Designing a nanobody against Cmr5

The site on Cmr5, a type III-B CRISPR-associated protein from a Bacillota bacterium, poses a problem of mixed chemistry. Leucine and aromatic side chains, which favor burial, lie among asparagines and charged residues, which need polar partners or water. A binder has to cover the first group without stranding the second.

Target sequence: MAHNTIKRSADQKRAEFCLNRINEYANRDSAWQDNYVSYVKSLPATILICGLGQAMASLLAKPGRDEGKPHGQLYRDIKLWLCGDEGIFPGQGNLMTALTASDMGTYLQAQAESLSLLIWLKKFATAFLGKAGGKVE

Starting nanobody: QVQLVESGGGLVQAGGSLRLSCVVSGSTEGPGLSGWYRQAPGKQRELVAAISARGRIFYVDSVKGRFTISKDNAKKTVYLQMNSLKPEDTADYFCNLFFHRENPMQVWGQGTQVTVSS

This is the structural model for those sequences.
Amino acid sequence: MAHNTIKRSADQKRAEFCLNRINEYANRDSAWQDNYVSYVKSLPATILICGLGQAMASLLAKPGRDEGKPHGQLYRDIKLWLCGDEGIFPGQGNLMTALTASDMGTYLQAQAESLSLLIWLKKFATAFLGKAGGKVE
Amino acid sequence: QVQLVESGGGLVQAGGSLRLSCVVSGSTEGPGLSGWYRQAPGKQRELVAAISARGRIFYVDSVKGRFTISKDNAKKTVYLQMNSLKPEDTADYFCNLFFHRENPMQVWGQGTQVTVSS
Repeated sequence: MAHNTIKRSADQKRAEFCLNRINEYANRDSAWQDNYVSYVKSLPATILICGLGQAMASLLAKPGRDEGKPHGQLYRDIKLWLCGDEGIFPGQGNLMTALTASDMGTYLQAQAESLSLLIWLKKFATAFLGKAGGKVE
Repeated sequence: QVQLVESGGGLVQAGGSLRLSCVVSGSTEGPGLSGWYRQAPGKQRELVAAISARGRIFYVDSVKGRFTISKDNAKKTVYLQMNSLKPEDTADYFCNLFFHRENPMQVWGQGTQVTVSS
């Protein structure tokens, strides 16, 4: 009941969240940033092909997620958004548990929300991180 | 405590220009990523432009070519030069600055009103 009545963040709230995340990564070394950008650019297609659950599990399966590697941080960014107080799974401490326990409707909402968030995350990562960043004149 | 003070808003005719300033005080560091947002009455706050500590810039499409974001790290100030203003640009304008060593790390200003008359 409560999760179905929580209004999804407006597109501008997604942008604010993503800009905050990117600000935190801008001080990481350049190789870290390049890898994060690469993961962010590929994740939407992976979600569309394999579904959100498998895409998130693939990020977790890679070595070094607990050591602050870019794929682990990308997983945590999606988790923070979806499991935040205004998210699809408010207050959930484990995203994979929430996804596997959710009904089809809620799962598809989480997938759609993740894709919407990734539009902004990709834009800002491309603009501000790694070699791909640049000014817009 | 870190504080942001926006200034430079006002009433201007369509086609005119305004320069907004966002001055930070109470901080031991300059801002990292900085942004200008706007909120028209009854609407959601929306991003207008952002600039990184290294000077990389992002604009939303509706302001590209008309607005210029810049900063002066020595003065701890972020600017938004707004040219060719349209009535649709009427809103409260807020700066949002990110810091790395402050608490809170994200700080909002109180806003400055821009009104563009036809």

All structures and effects on binding described here come from computer prediction, not from laboratory measurement. Residues are numbered sequentially along each chain, without an antibody numbering scheme.

In the starting model, the nanobody's CDR1 and CDR3 loops meet a target helix carrying L19, N20, N23 and N27. CDR2 covers W120, F124 and F128 on another helix, while the framework meets the target's Q12 and E16. Each round mutates the working design, meaning the best so far, and is compared with it. Mutations always refer to the nanobody.

Round 1. The mutation is I57W, in CDR2, where the isoleucine only grazes the target's F128. Might this variant be expected to bind the target more poorly? Result: No; it should bind better, and I57W enters the working design. The tryptophan brushes the target's A127 and F128, and the nanobody's L33 picks up a contact with the target's I22. Such light contacts do not fully explain the gain, though the larger ring may help settle CDR2 against the target.

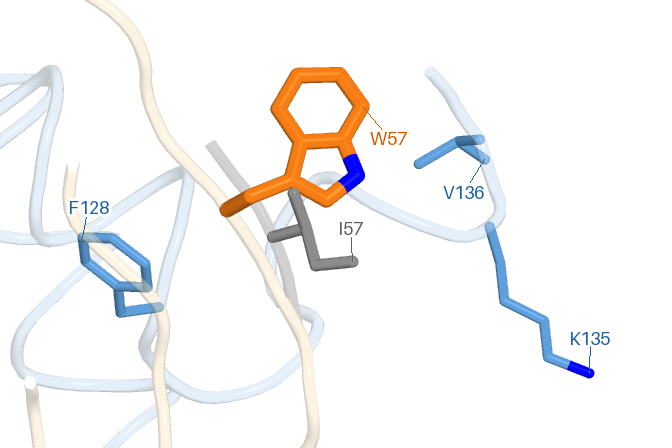
I57W near the target's F128, K135 and V136, with the old side chain gray, the new one orange and target residues blue. Throughout, dashed lines are the polar contacts of just the one model drawn; only those that persist from model to model count as bonds in the text.

Round 2. L33I changes a CDR1 leucine that rests against the target's L19, I22, N23 and F128 and hydrogen-bonds to N23 through its backbone. What is L33I likely to do to binding? Result: Likely enhance it, so the mutation is kept. Isoleucine holds the same contacts, and the nanobody's R56 gains a hydrogen bond to the backbone of the target's L129. Branching closer to the main chain may stiffen the loop or fit this largely hydrophobic spot more snugly.

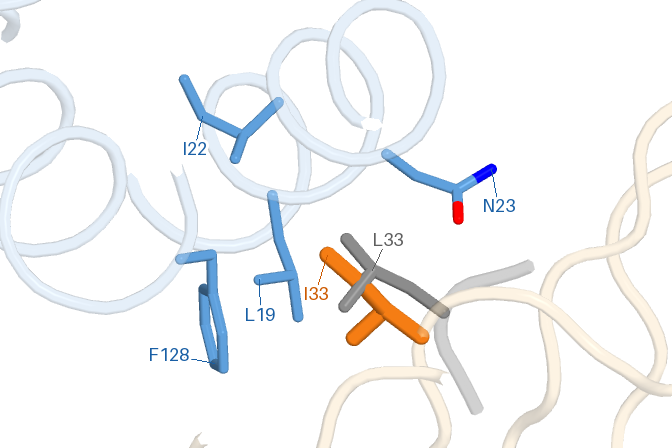
L33I among the target's L19, I22, N23 and F128.

Round 3. I33V, S52A, R54G and W57F are made together. I33 has the contacts just described, and in CDR2, S52 lies against the target's F128 while R54 skims V136. In the current model, W57 rests on the target's G134 and hydrogen-bonds to the backbone of K135. True or false: with these mutations, the nanobody is predicted to bind less well than the working design. Result: True, far less well, and the variant is dropped. It cannot be placed on the target with confidence. Every substitution shrinks a side chain, so lost packing is plausible, but no single one can be blamed.

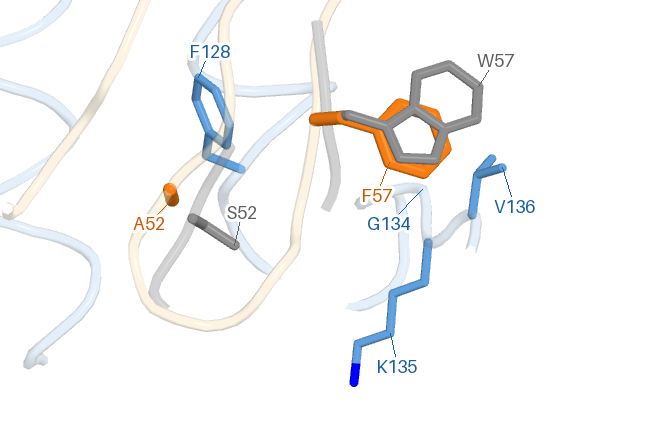
W57F and S52A, with the target's F128, G134, K135 and V136.

Round 4. R54N and G55M alter CDR2, and F98Y and F99E alter CDR3. R54 and G55 lightly touch the target's tail, both at V136 and G55 also at K135. F98 lies across the target's L19, N20 and N23, whereas F99 only brushes N23. Should we expect poorer binding from this set? Result: No; binding should be similar, and the working design stands. Y98 covers the same residues as the phenylalanine, M55 grazes the tail, and N54 and E99 find no lasting partner. The contact of I33 with the target's I22 goes, as does a hydrogen bond from H100 to the backbone of the target's N23. Keeping a ring at 98 probably preserves the packing that matters.

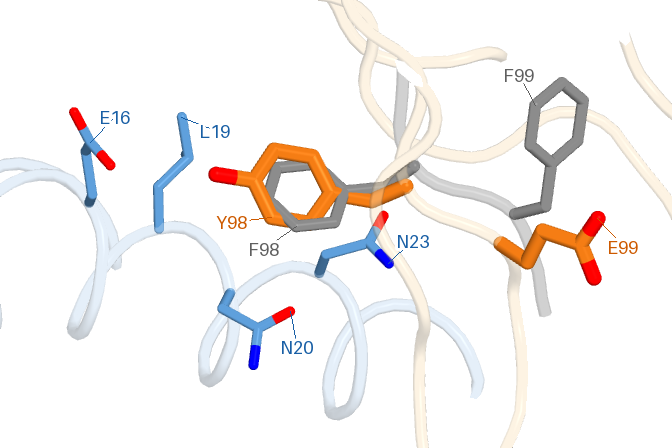
F98Y and F99E beside the target's E16, L19, N20 and N23.

Round 5. R101G removes a CDR3 arginine that has no stable contact with the target. What is this likely to do to binding? Result: Likely nothing, and it is not adopted. The glycine makes no stable contact either. This position probably faces solvent, where losing a long, charged side chain costs the interface little.

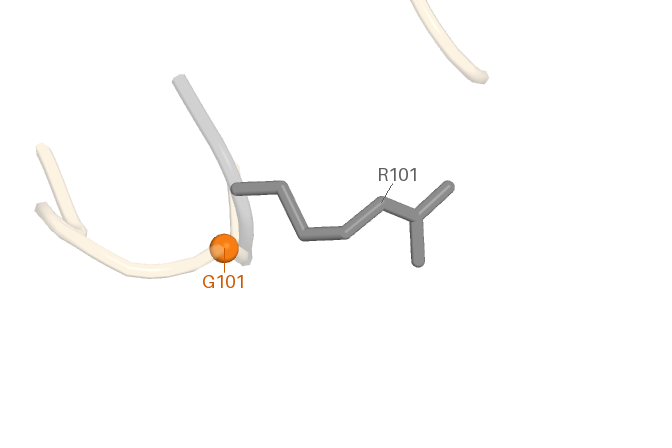
R101G, with the earlier nanobody overlaid on the new pose and no target residue close enough to draw.

Round 6. G32K in CDR1 accompanies I51L, G55A and R56H in CDR2. G32, I51 and G55 make only glancing contacts, with the target's N23, F128 and tail respectively. R56 lies against the target's F128, A132 and G133 and hydrogen-bonds to the backbone at F128, L129, G130 and A132. True or false: this variant is expected to bind less well than the working design. Result: True, by a wide margin, so it is set aside. No reliable pose emerges. R56H is a natural suspect, because histidine lacks arginine's reach and its spread of hydrogen-bond donors, but the other mutations may contribute.

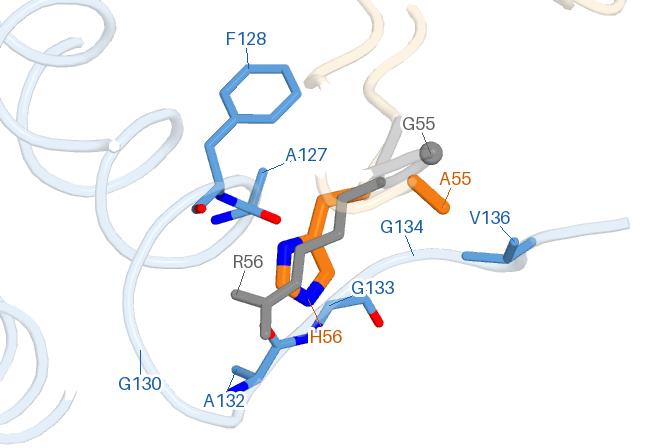
R56H and G55A, with the variant overlaid on the earlier design's pose near the target's F128, G130, A132 and G133.

Round 7. The mutations are G32E, F98Y, F99L and H100P. G32 and F99 graze the target's N23, and F98 covers L19, N20 and N23. H100, in CDR3, sits against the target's N27 and hydrogen-bonds to it and to the backbone of N23. Might this combination be expected to bind more poorly? Result: Yes, poorer binding is expected, and the working design is unchanged. E32 and L99 still only graze N23. Y98 adds a backbone hydrogen bond to N23 but leaves L19, and P100 loses hold of the target. Proline cannot donate hydrogen bonds and restricts the loop's shape, making it a plausible, though unproven, cause.

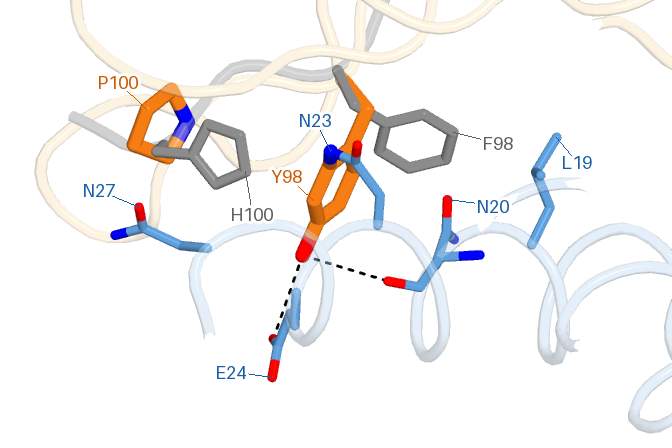
F98Y and H100P along the target's L19, N20, N23, E24 and N27.

Round 8. F98I, on its own, replaces the ring lying over the target's L19, N20 and N23. What is the likely effect on binding? Result: Likely next to none, so F98 stays. Isoleucine packs against the same residues, although I33 loses touch with the target's I22. The position seems to need no aromatic ring, provided another sizeable hydrophobic group covers the surface.

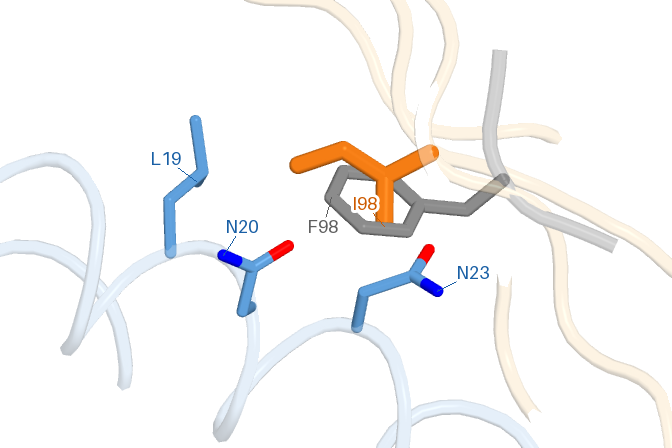
F98I against the target's L19, N20 and N23.

Round 9. I51W changes a CDR2 residue at the very edge of contact with the target's F128. True or false: with I51W, predicted binding falls below that of the working design. Result: True, it should bind less well, and I51 is retained. The tryptophan still only brushes F128. Meanwhile the framework loses the contact of Q44 with the target's S9 and the backbone hydrogen bond from L47 to the target's Q12. This position usually points into a nanobody's core, so the added bulk may disturb the fold enough to shift the pose.

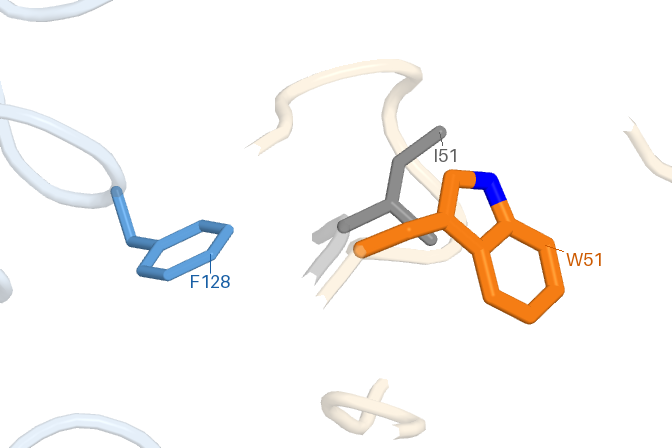
I51W near the target's F128.

Round 10. S52F, R54K, G55D and F98A come together. S52 contacts the target's F128, R54 and G55 skim its tail, and F98 spans L19, N20 and N23. Would you expect this variant to bind more poorly? Result: Yes, much poorer binding is expected, and none of it is kept. F52 reaches the target's A26 as well as F128, and the nanobody's Q106 gains packing and a hydrogen bond at the target's N20. However, K54 and D55 lose the tail, and A98 merely grazes N23. The new contacts apparently fail to offset the losses, though this round cannot separate their effects.

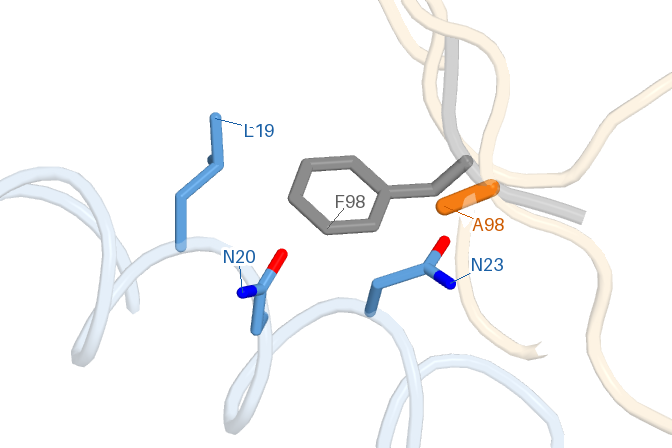
F98A opposite the target's L19, N20 and N23.

Round 11. This round combines G32H, G55V, W57Y and F98Q. The glycines lightly touch the target's N23 and tail respectively, W57 engages G134 and K135, and F98 covers L19, N20 and N23. What are these mutations likely to do to binding? Result: Likely diminish it greatly, so the working design stands. The prediction settles on no trustworthy pose. A polar glutamine over L19, a smaller ring at 57 or strain from replacing loop glycines could each play a part.

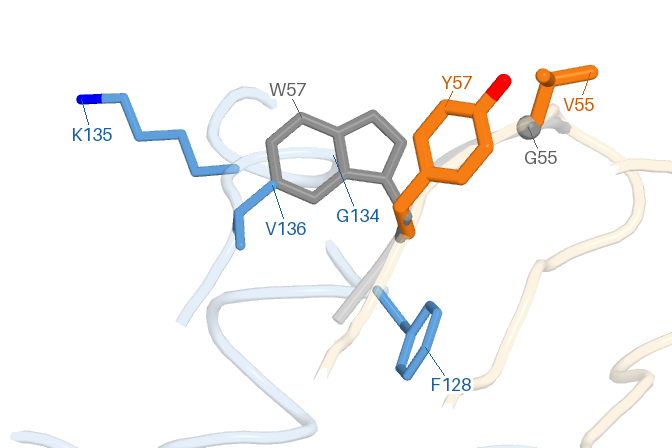
W57Y and G55V, with the target's F128, G134, K135 and V136.

Round 12. R56Y replaces only the arginine that packs beside the target's F128 and hydrogen-bonds to the backbone of the loop that follows. True or false: this variant is modelled to bind less well than the working design. Result: True, so R56 remains. Tyrosine still contacts F128 and G133, but the hydrogen bonds to that loop disappear. Elsewhere, H100 gains a hydrogen bond to the target's N23, and E46 loses contact with the target's Q12. Backbone carbonyls exposed at the end of a helix suit a positively charged donor, which probably explains why packing alone falls short.

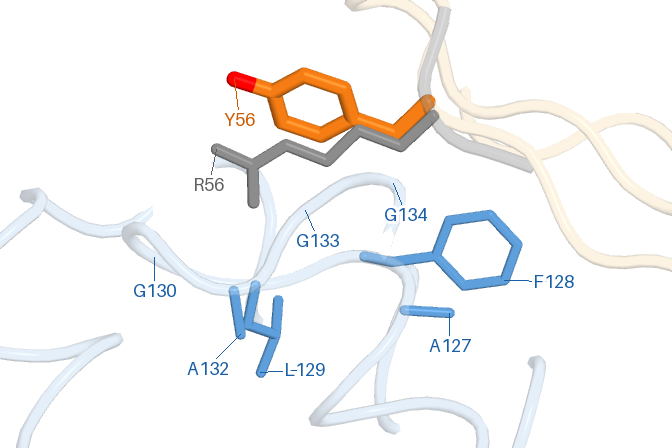
R56Y beside the target's F128, L129, G130, A132 and G133.

Round 13. The mutations are S52F, G55L, F58L and F98D. S52 meets the target's F128, G55 skims the tail, and F98 covers L19, N20 and N23. F58, in CDR2, nestles among the target's W120, K123, F124, A127 and F128. Might weaker binding be expected here? Result: Yes, far weaker, and the variant is discarded. Its position on the target is too uncertain to read contacts from. Removing a ring from the aromatic cluster and putting a charge next to L19 are both plausible costs, but neither is tested alone.

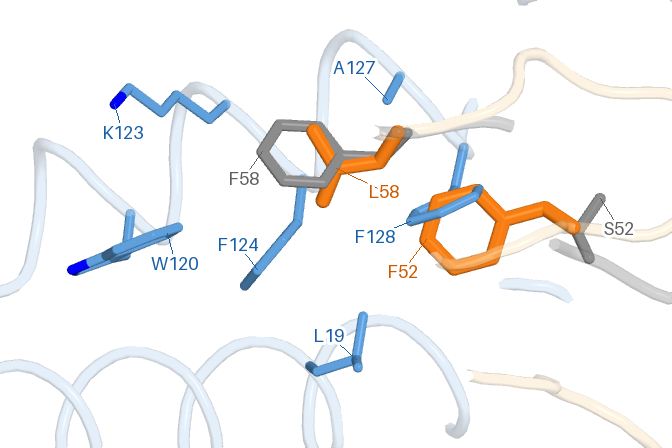
F58L and S52F, with the variant overlaid on the earlier design's pose near the target's W120, K123, F124, A127 and F128.

Round 14. S52N in CDR2 joins H100R, P104G and M105A in CDR3. S52 contacts the target's F128, H100 bonds to N27 and the backbone of N23, and P104 and M105 have no lasting contact with the target. What is this set likely to do to binding? Result: Likely enhance it, and all four mutations enter the working design. N52 stays against F128, R100 retains a hydrogen bond to N27 alone, and the backbone of G104 now hydrogen-bonds to the target's N20. A105 remains out of contact, and I33 loses the target's I22. Swapping proline for glycine may free the loop to approach N20, but the gain belongs to the set as a whole.

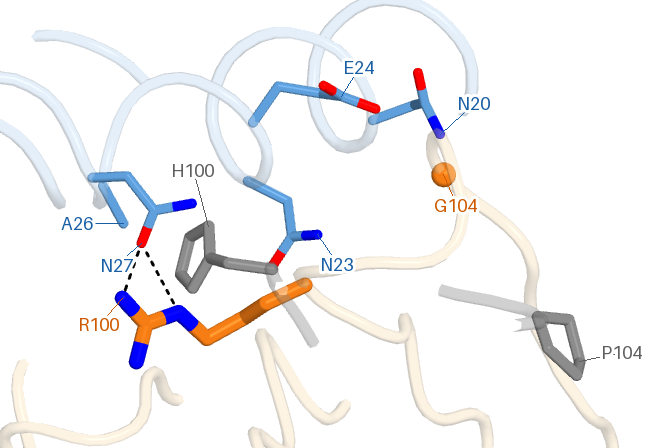
H100R and P104G along the target's N20, N23, E24, A26 and N27.

Round 15. F98A is made alone in the updated working design, where F98 still lies over the target's L19, N20 and N23. True or false: with F98A, the nanobody is predicted to bind less well than the working design. Result: True, much less well, and F98 is kept. Alanine has a backbone hydrogen bond to N23 but none of the ring's packing. Since isoleucine was tolerated earlier, the likely requirement is hydrophobic bulk. This mutation may also account for much of the decline in round 10.

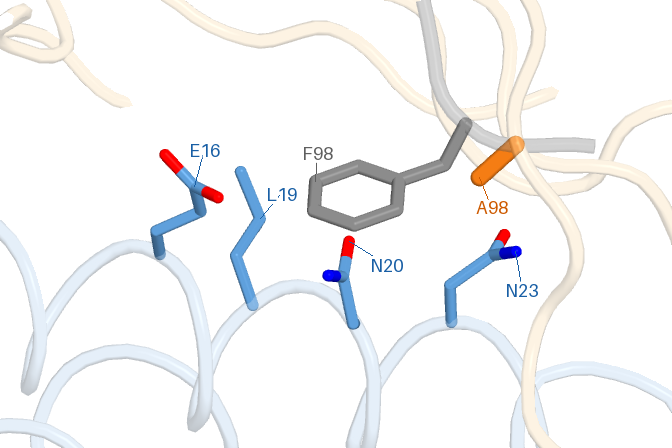
F98A facing the target's E16, L19, N20 and N23.

The best design overall comes from round 14 and carries L33I, S52N, I57W, H100R, P104G and M105A. It is predicted to bind far better than the starting nanobody, and its interface is modelled with confidence.

Final nanobody: QVQLVESGGGLVQAGGSLRLSCVVSGSTEGPGISGWYRQAPGKQRELVAAINARGRWFYVDSVKGRFTISKDNAKKTVYLQMNSLKPEDTADYFCNLFFRRENGAQVWGQGTQVTVSS

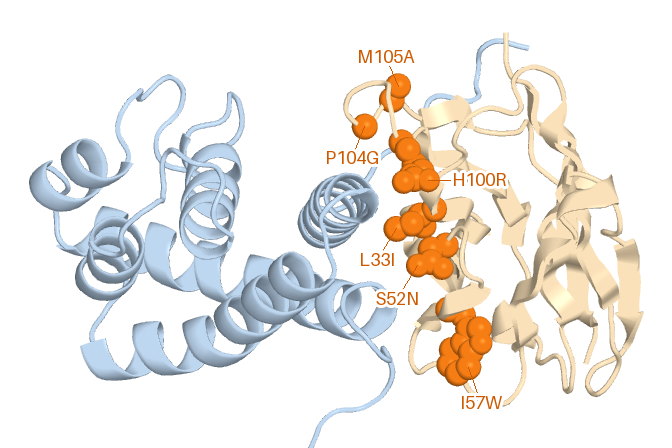
The whole final complex, with the target pale blue, the nanobody pale orange and side chains that differ from the start as orange spheres.

What does this target want from a binder? The predictions favor hydrophobic cover over its L19 and F128. Nanobody position 33 bridges the two and does better with isoleucine than leucine. Position 98 needs a large nonpolar side chain over L19, N20 and N23, with phenylalanine and isoleucine about equal. F58 fills the aromatic patch around the target's W120, F124 and F128, although it is never varied alone. Tryptophan is favored over isoleucine at 57, despite lying outside the main final contacts.

Around that core, the models favor polar partners. R56 bonds to the target's backbone at L129 and G130, R100 meets N27, and the backbones of I33, F99 and G104 engage the target's N23 and N20. The unmutated framework adds a salt bridge from R45 to the target's E16 and a backbone hydrogen bond from L47 to Q12, while position 101 appears dispensable. The predictions argue against alanine at 98, tyrosine at 56 and tryptophan at 51. On weaker evidence from combined mutations, they also discourage proline at 100, histidine at 56, glutamine or aspartate at 98, and smaller side chains at 33, 57 and 58.